A cysteine on a loop, flanked by a leucine and a glutamate, is the landmark of this site on a heme-binding protein from Cloacibacillus porcorum. The binder is an 82-residue minibinder. All structures and outcomes here are computed: each verdict reflects how a predicted interface is rated, with no experiment behind it.

Target sequence: MAINLEKALQIMTRARLASEKMGVLMSFAIFNDKQDLILFMRMDGSSGESVRLAQLKALTCLKLCENTDNLAYLVNKENGVLRGIRYDNAISLIGGGKLICDNGTIIGAIGVSGGSETQDIEVAAAALVS

Starting binder: HVREVYKENKKLVPEVKEAAKYLKKELPKVKDPWSRRPIKKAIESFEEALRLIRKENFTEEDAEIFEDDVLIAGMVLEGVKQ

In the starting model, binder helix 2 lays W34 against target N70 and L74, P38 against target L82, and R37 and K41 beside that cysteine, C65. Helix 3 sets D68 and I72 at target K63, and M75 against target I85, R86, Y87 and I91. Each candidate is made from the best design so far and compared with it. Replacements always refer to the binder.

Problem: What does K41R+G79E+Q82F do to the starting design?

Solution: The modelled interface deteriorates, and the binder can no longer be placed with confidence. Binder K41 rested on target K63 and C65, G79 grazed the target loop around V81 to I85, and Q82 had no lasting partner. Glutamate may crowd the space glycine left open, but the replacements cannot be judged separately.

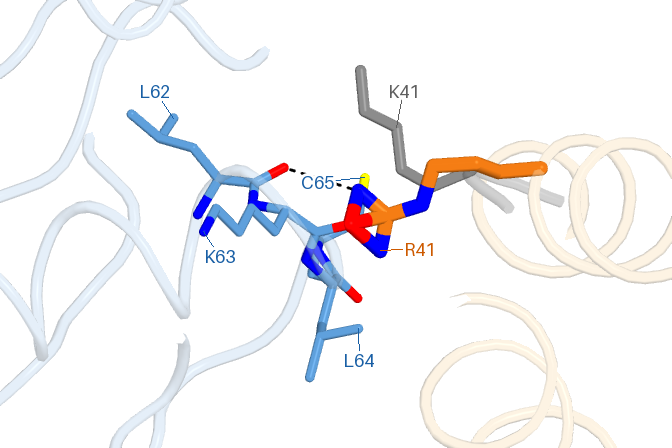
K41R beside target L62, K63, L64 and C65, with the old side chain gray, the new one orange and target residues blue. Throughout, dashed lines are the polar contacts of just the one model drawn; the description keeps to bonds found in a majority of the models.

Problem: How does M75I, a branched side chain for a flexible one, fare?

Solution: The modelled interface holds about level, so the starting design stays. Binder I75 keeps target Y87 and I91 but gives up I85 and R86. The binder shifts, bringing its W34 against target E66 and its P38 against target L64. Either nonpolar side chain seems to suit this patch.

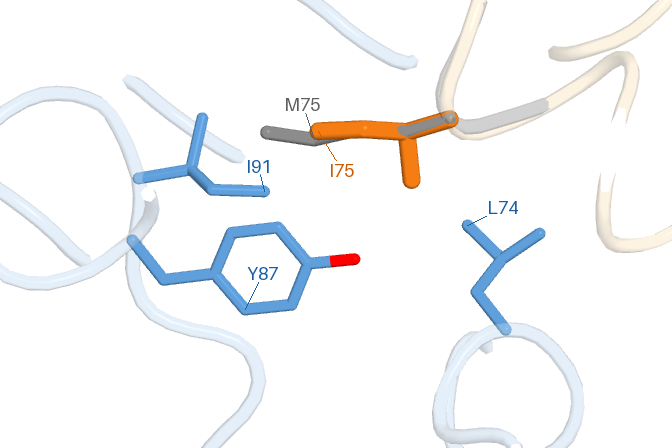
M75I with target L74, Y87 and I91, the old binder overlaid on the new pose.

Problem: What follows from D68Y on helix 3?

Solution: The modelled interface deteriorates. Binder D68 formed a salt bridge with target K63, and with tyrosine no reliable pose emerges. A neutral ring cannot supply that charge pairing, and its bulk may add to the difficulty.

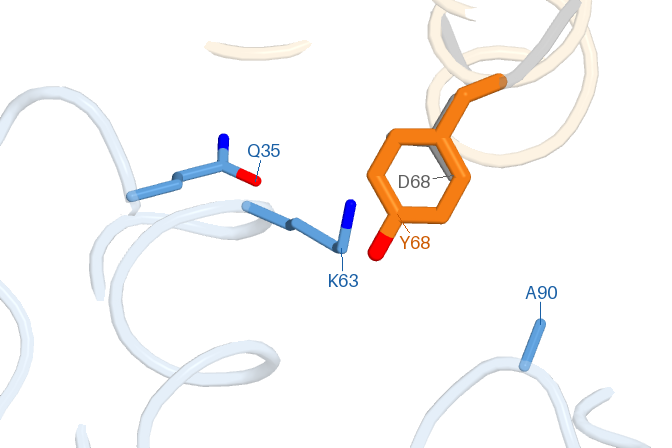
D68Y near target Q35, K63 and A90, the variant overlaid on the earlier pose.

Problem: Where does V76F+E78G+G79H lead?

Solution: To a poorer modelled interface, with the binder's position uncertain. Binder V76 and G79 both brushed target L82 and I85, while E78 had no regular contact. Rings may be too large here, and glycine can destabilize a helix, but no single cause is isolated.

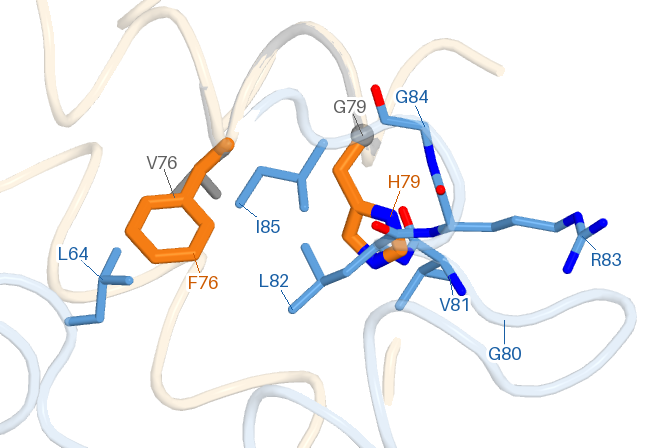
V76F and G79H near target L64 and the G80 to I85 stretch, the variant overlaid on the earlier pose.

Problem: What happens with M75E?

Solution: The modelled interface deteriorates, leaving no trustworthy pose. Binder M75 lay among target I85, Y87 and I91, as well as R86. Since isoleucine is tolerated, the likely trouble is a charge on a largely nonpolar patch, even with an arginine nearby.

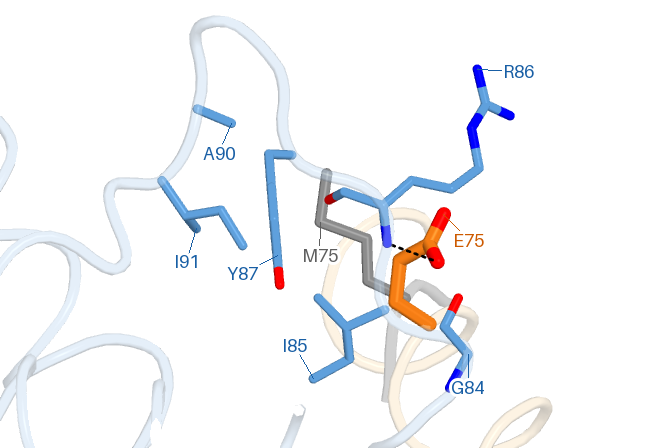
M75E with target G84, I85, R86, Y87, A90 and I91.

Problem: How does W34H, with its smaller and more polar ring, compare?

Solution: The modelled interface is essentially unchanged in quality, and the replacement is not kept. Binder W34 lay on target N70 and L74, whereas histidine touches and hydrogen-bonds to target E66. In the shifted pose, binder P38 reaches target E66, L71 and L74, while binder M75 leaves target I85. The gains and losses appear to balance.

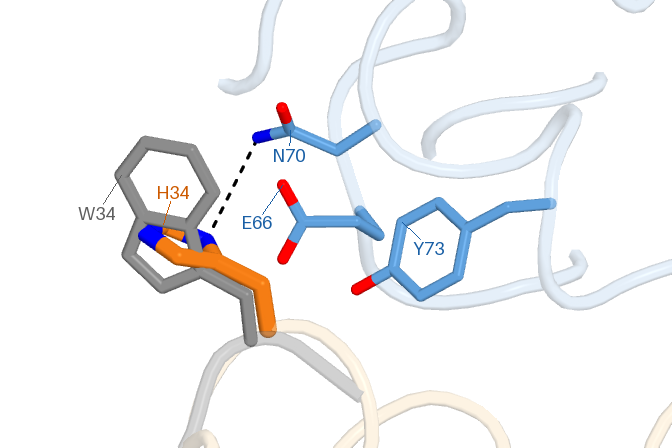
W34H with target E66, N70 and Y73, the old binder overlaid on the new pose.

Problem: What is the effect of R37Q?

Solution: The modelled interface deteriorates. Binder R37 made a hydrogen bond to the backbone of target C65 and a salt bridge with target E66. The glutamine variant has no dependable pose, plausibly because this side chain is shorter and lacks the positive charge.

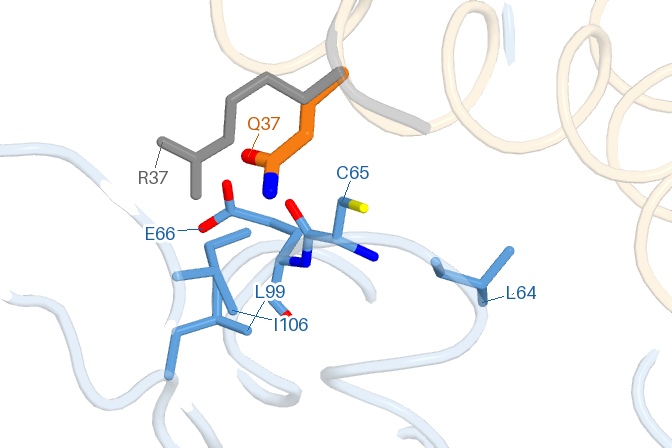
R37Q near target L64, C65, E66, L99 and I106, the variant overlaid on the earlier pose.

Problem: What comes of S35L+P38M+E78H?

Solution: This candidate has a worse modelled interface and cannot be positioned reliably. Binder S35 skimmed target L74, K77 and V81, P38 sat on target L82, and E78 had no settled partner. Larger side chains may overfill this face of helix 2, though the replacement at 78 could also contribute.

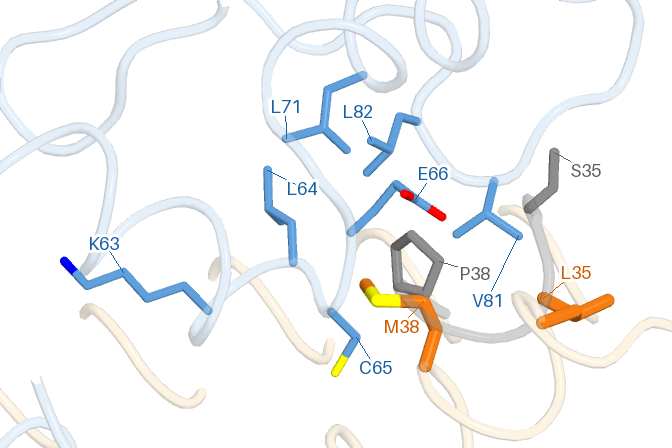
P38M and S35L with target K63 to E66, L71, V81 and L82.

Problem: What does one extra carbon, in V76I, change?

Solution: The modelled interface deteriorates, and the pose becomes uncertain. Binder V76 made only glancing contact with target L64, L82 and I85. Those contacts do not explain the result, although a tight space would fit both this candidate and the one carrying phenylalanine.

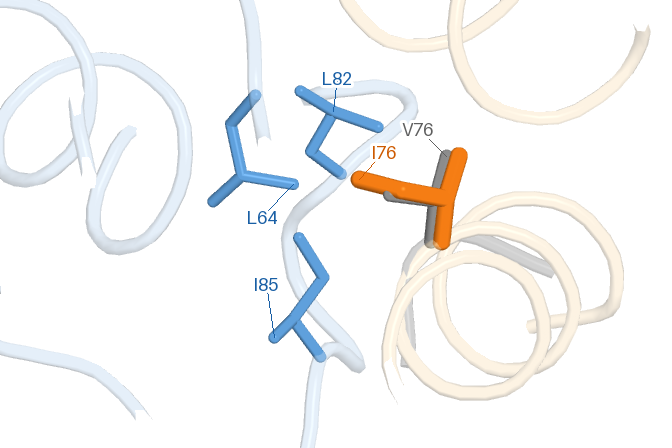
V76I with target L64, L82 and I85.

Problem: How does the design respond to S35D?

Solution: Its modelled interface deteriorates, with no convincing placement of the binder. Binder S35 lay at the fringe of target L74, K77 and V81. Aspartate might in principle pair with the lysine, but a charge beside leucine and valine probably costs more than it returns.

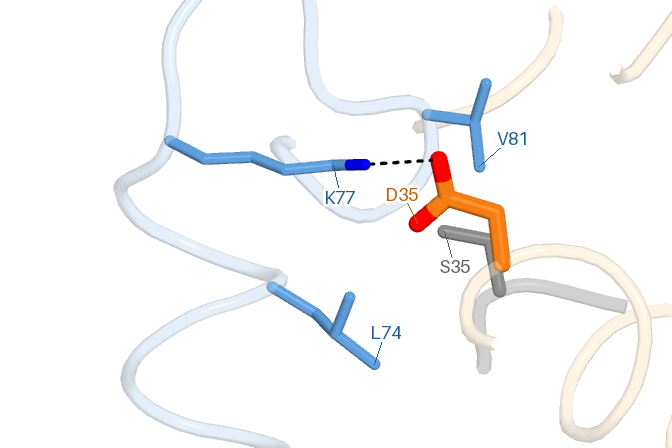
S35D with target L74, K77 and V81.

Problem: What does L71K do on helix 3?

Solution: The modelled interface improves, and this becomes the best design so far. Binder L71 hardly reached target A90, whereas lysine forms a salt bridge with target D88. Elsewhere binder K41 gains target L64 and binder M75 loses target I91. A long, charged side chain seems better suited to this edge.

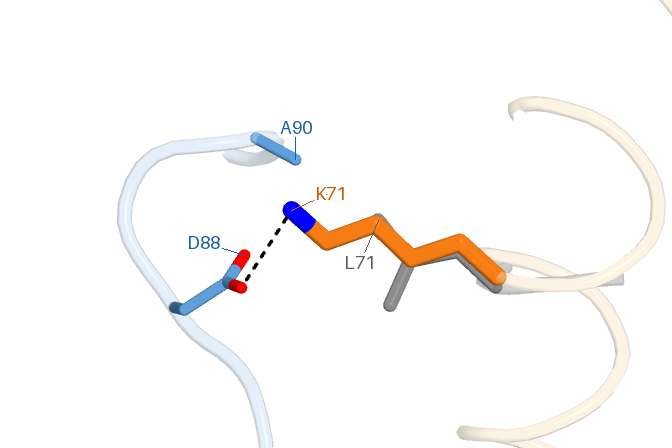
L71K with target D88 and A90.

Problem: With L71K in place, what does W34K+K41M+Q82D bring?

Solution: The modelled interface deteriorates sharply, and no pose is credible. Binder W34 covered target N70 and L74, K41 lay along target K63 to C65, and Q82 touched target G84. Each replacement changes a charge, so any of them could disturb the fit.

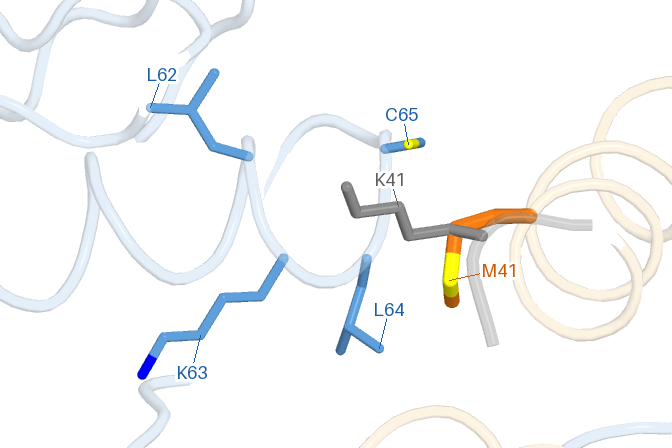
K41M with target L62, K63, L64 and C65.

Problem: What results from D68E, the same charge on a longer side chain?

Solution: The modelled interface deteriorates. Binder E68 still forms the salt bridge with target K63, but binder K41 loses its packing against target K63 and L64. Reach seems to matter as well as charge, perhaps because the longer acid unsettles the neighbouring contacts.

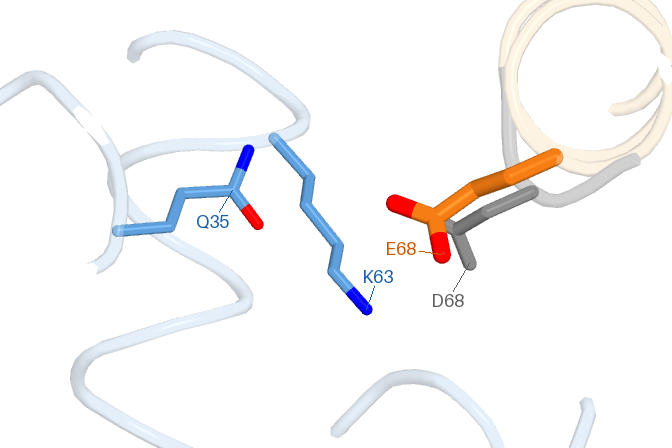
D68E with target Q35 and K63.

Problem: How does P38V in helix 2 turn out?

Solution: The modelled interface improves, and the replacement is carried forward. Valine sits on target L82 as proline did, while binder R37 gains packing on target C65 and binder K41 loses target L64. These small changes explain little. Valine stays compact and nonpolar while restoring a backbone hydrogen-bond donor, which may steady the helix.

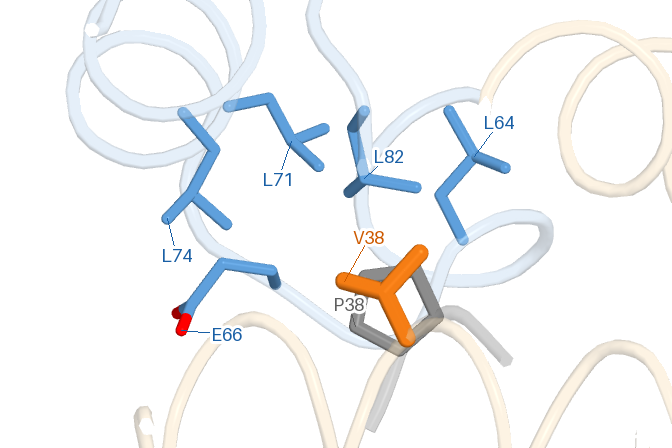
P38V with target L64, E66, L71, L74 and L82.

Problem: What happens when I39A is added to L71K+P38V?

Solution: A large deterioration of the modelled interface follows. Binder I39 only brushed target V81 and L82, and alanine has no consistent contact. Binder W34 moves from target N70 toward L64, E66 and L71, binder V30 leaves target V81, and binder R37 loses its hydrogen bond to target C65. Isoleucine may therefore brace the surrounding interface.

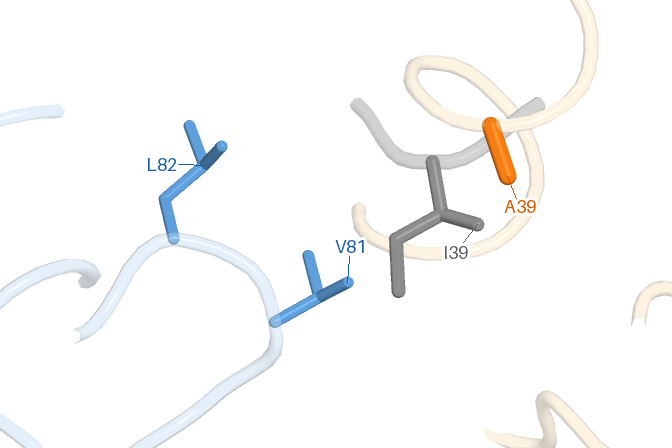
I39A with target V81 and L82.

Problem: How does N9F+W34L+D68E compare?

Solution: The modelled interface deteriorates markedly. Binder position 9 has no stable target contact in either form. Binder L34 keeps target N70 and L74 and trades Y73 for E66, while binder E68 still pairs with target K63. Binder R37 lets go of target C65. D68E is a suspect, having done harm alone, but the others may share the blame.

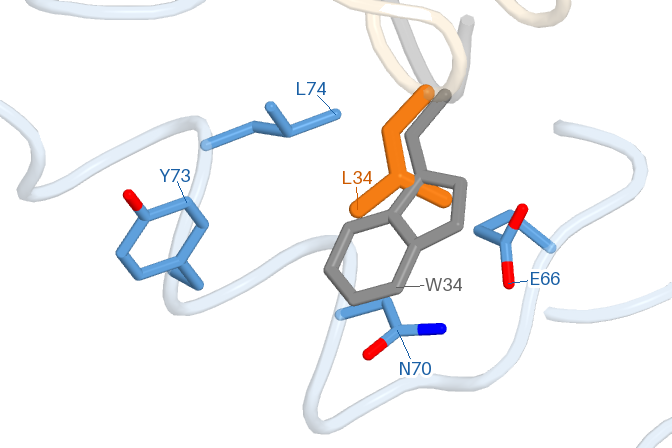
W34L with target E66, N70, Y73 and L74.

Problem: What is the outcome of R37H+I72Y+V80F?

Solution: The modelled interface is far worse, and the binder's placement is unresolved. Binder R37 engaged target C65 and E66, I72 lay on target K63 and L64, and V80 met target V81. Histidine lacks arginine's reach and dependable charge, and the other rings may be too bulky. Their separate effects are unknown.

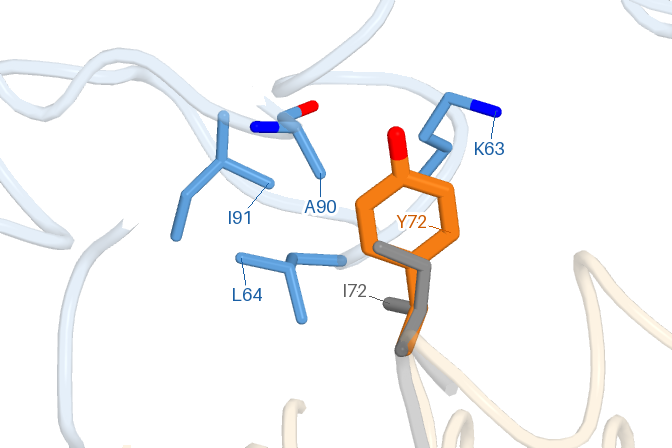
I72Y near target K63, L64, A90 and I91, the variant overlaid on the earlier pose.

Problem: What does W34L+S45D+M75I do?

Solution: The modelled interface improves greatly, giving a new best design so far. Binder L34 again exchanges target Y73 for E66 while keeping N70 and L74. Binder I75 spans target I85, Y87 and I91, where methionine had retained only I85. Binder D45 just reaches target K63, a complementary charge, where serine had no steady partner.

Elsewhere, binder V38 gains target L74 and binder Q82 hydrogen-bonds to the backbone of target R83, while binder V30 and R37 release target V81 and C65, respectively. Credit belongs to the combination: M75I was neutral in the starting design, W34L also appeared in a much poorer candidate, and S45D is untested alone.

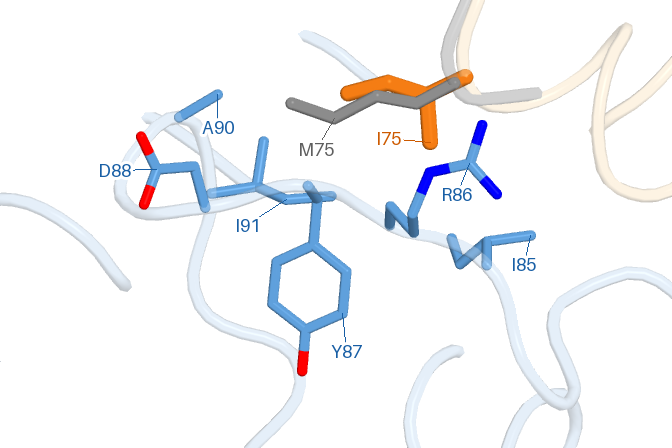
M75I with target I85, R86, Y87, D88, A90 and I91.

Problem: From there, what does V38M+K41D+E78M produce?

Solution: The modelled interface deteriorates severely, with no reliable pose, and the replacements are dropped. Binder V38 lay on target L74 and K41 on target C65. Binder E78 by now held target R86 through a salt bridge and a backbone hydrogen bond. Methionine at 78 can make no salt bridge, methionine at 38 may crowd, and aspartate may be repelled by target E66, but none is tested alone.

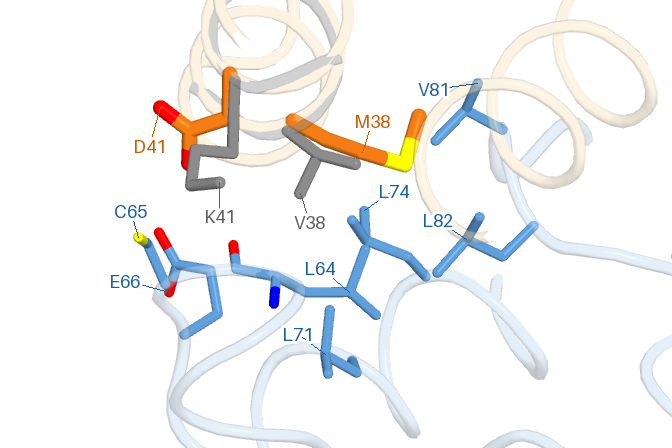
V38M and K41D near target L64, C65, E66, L71, L74, V81 and L82, the variant overlaid on the earlier pose.

The best design overall carries W34L+P38V+S45D+L71K+M75I. Its interface is predicted with confidence and is far better than the starting one.

Final binder: HVREVYKENKKLVPEVKEAAKYLKKELPKVKDPLSRRVIKKAIEDFEEALRLIRKENFTEEDAEIFEDDVKIAGIVLEGVKQ

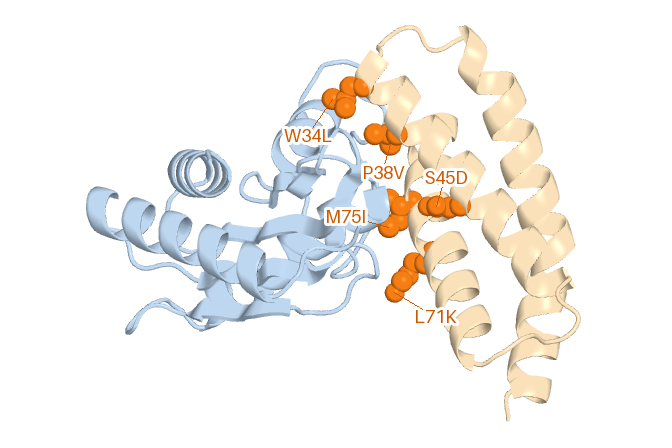
The whole final complex, with the target pale blue, the binder pale orange and the side chains that differ from the start as orange spheres.

For this target, the predictions favor compact nonpolar side chains at the centre of the interface. Binder L34 and V38 cover target L74, I72 lies on target K63 and L64, I75 fits target I85, Y87 and I91, and V80 meets target V81. Position 34 also accepts tryptophan or histidine, and position 75 accepts methionine. Binder I39 and V76 are worth keeping despite their slight contacts.

Around that centre, the predictions favor complementary charges of suitable length: binder R37 for target E66, D68 for target K63, D32 for target K77 and E78 for target R86, with binder K41 resting on target C65. Lysine at binder position 71 helps when introduced, although its salt bridge to target D88 is not among the final model's main contacts.

The predictions argue against an acid at binder position 35 or 75, glutamine at 37, alanine at 39, glutamate or tyrosine at 68, and even slight enlargement at 76. Bulkier residues at 38, 72, 79 and 80 also call for caution, though that evidence comes only from combined replacements.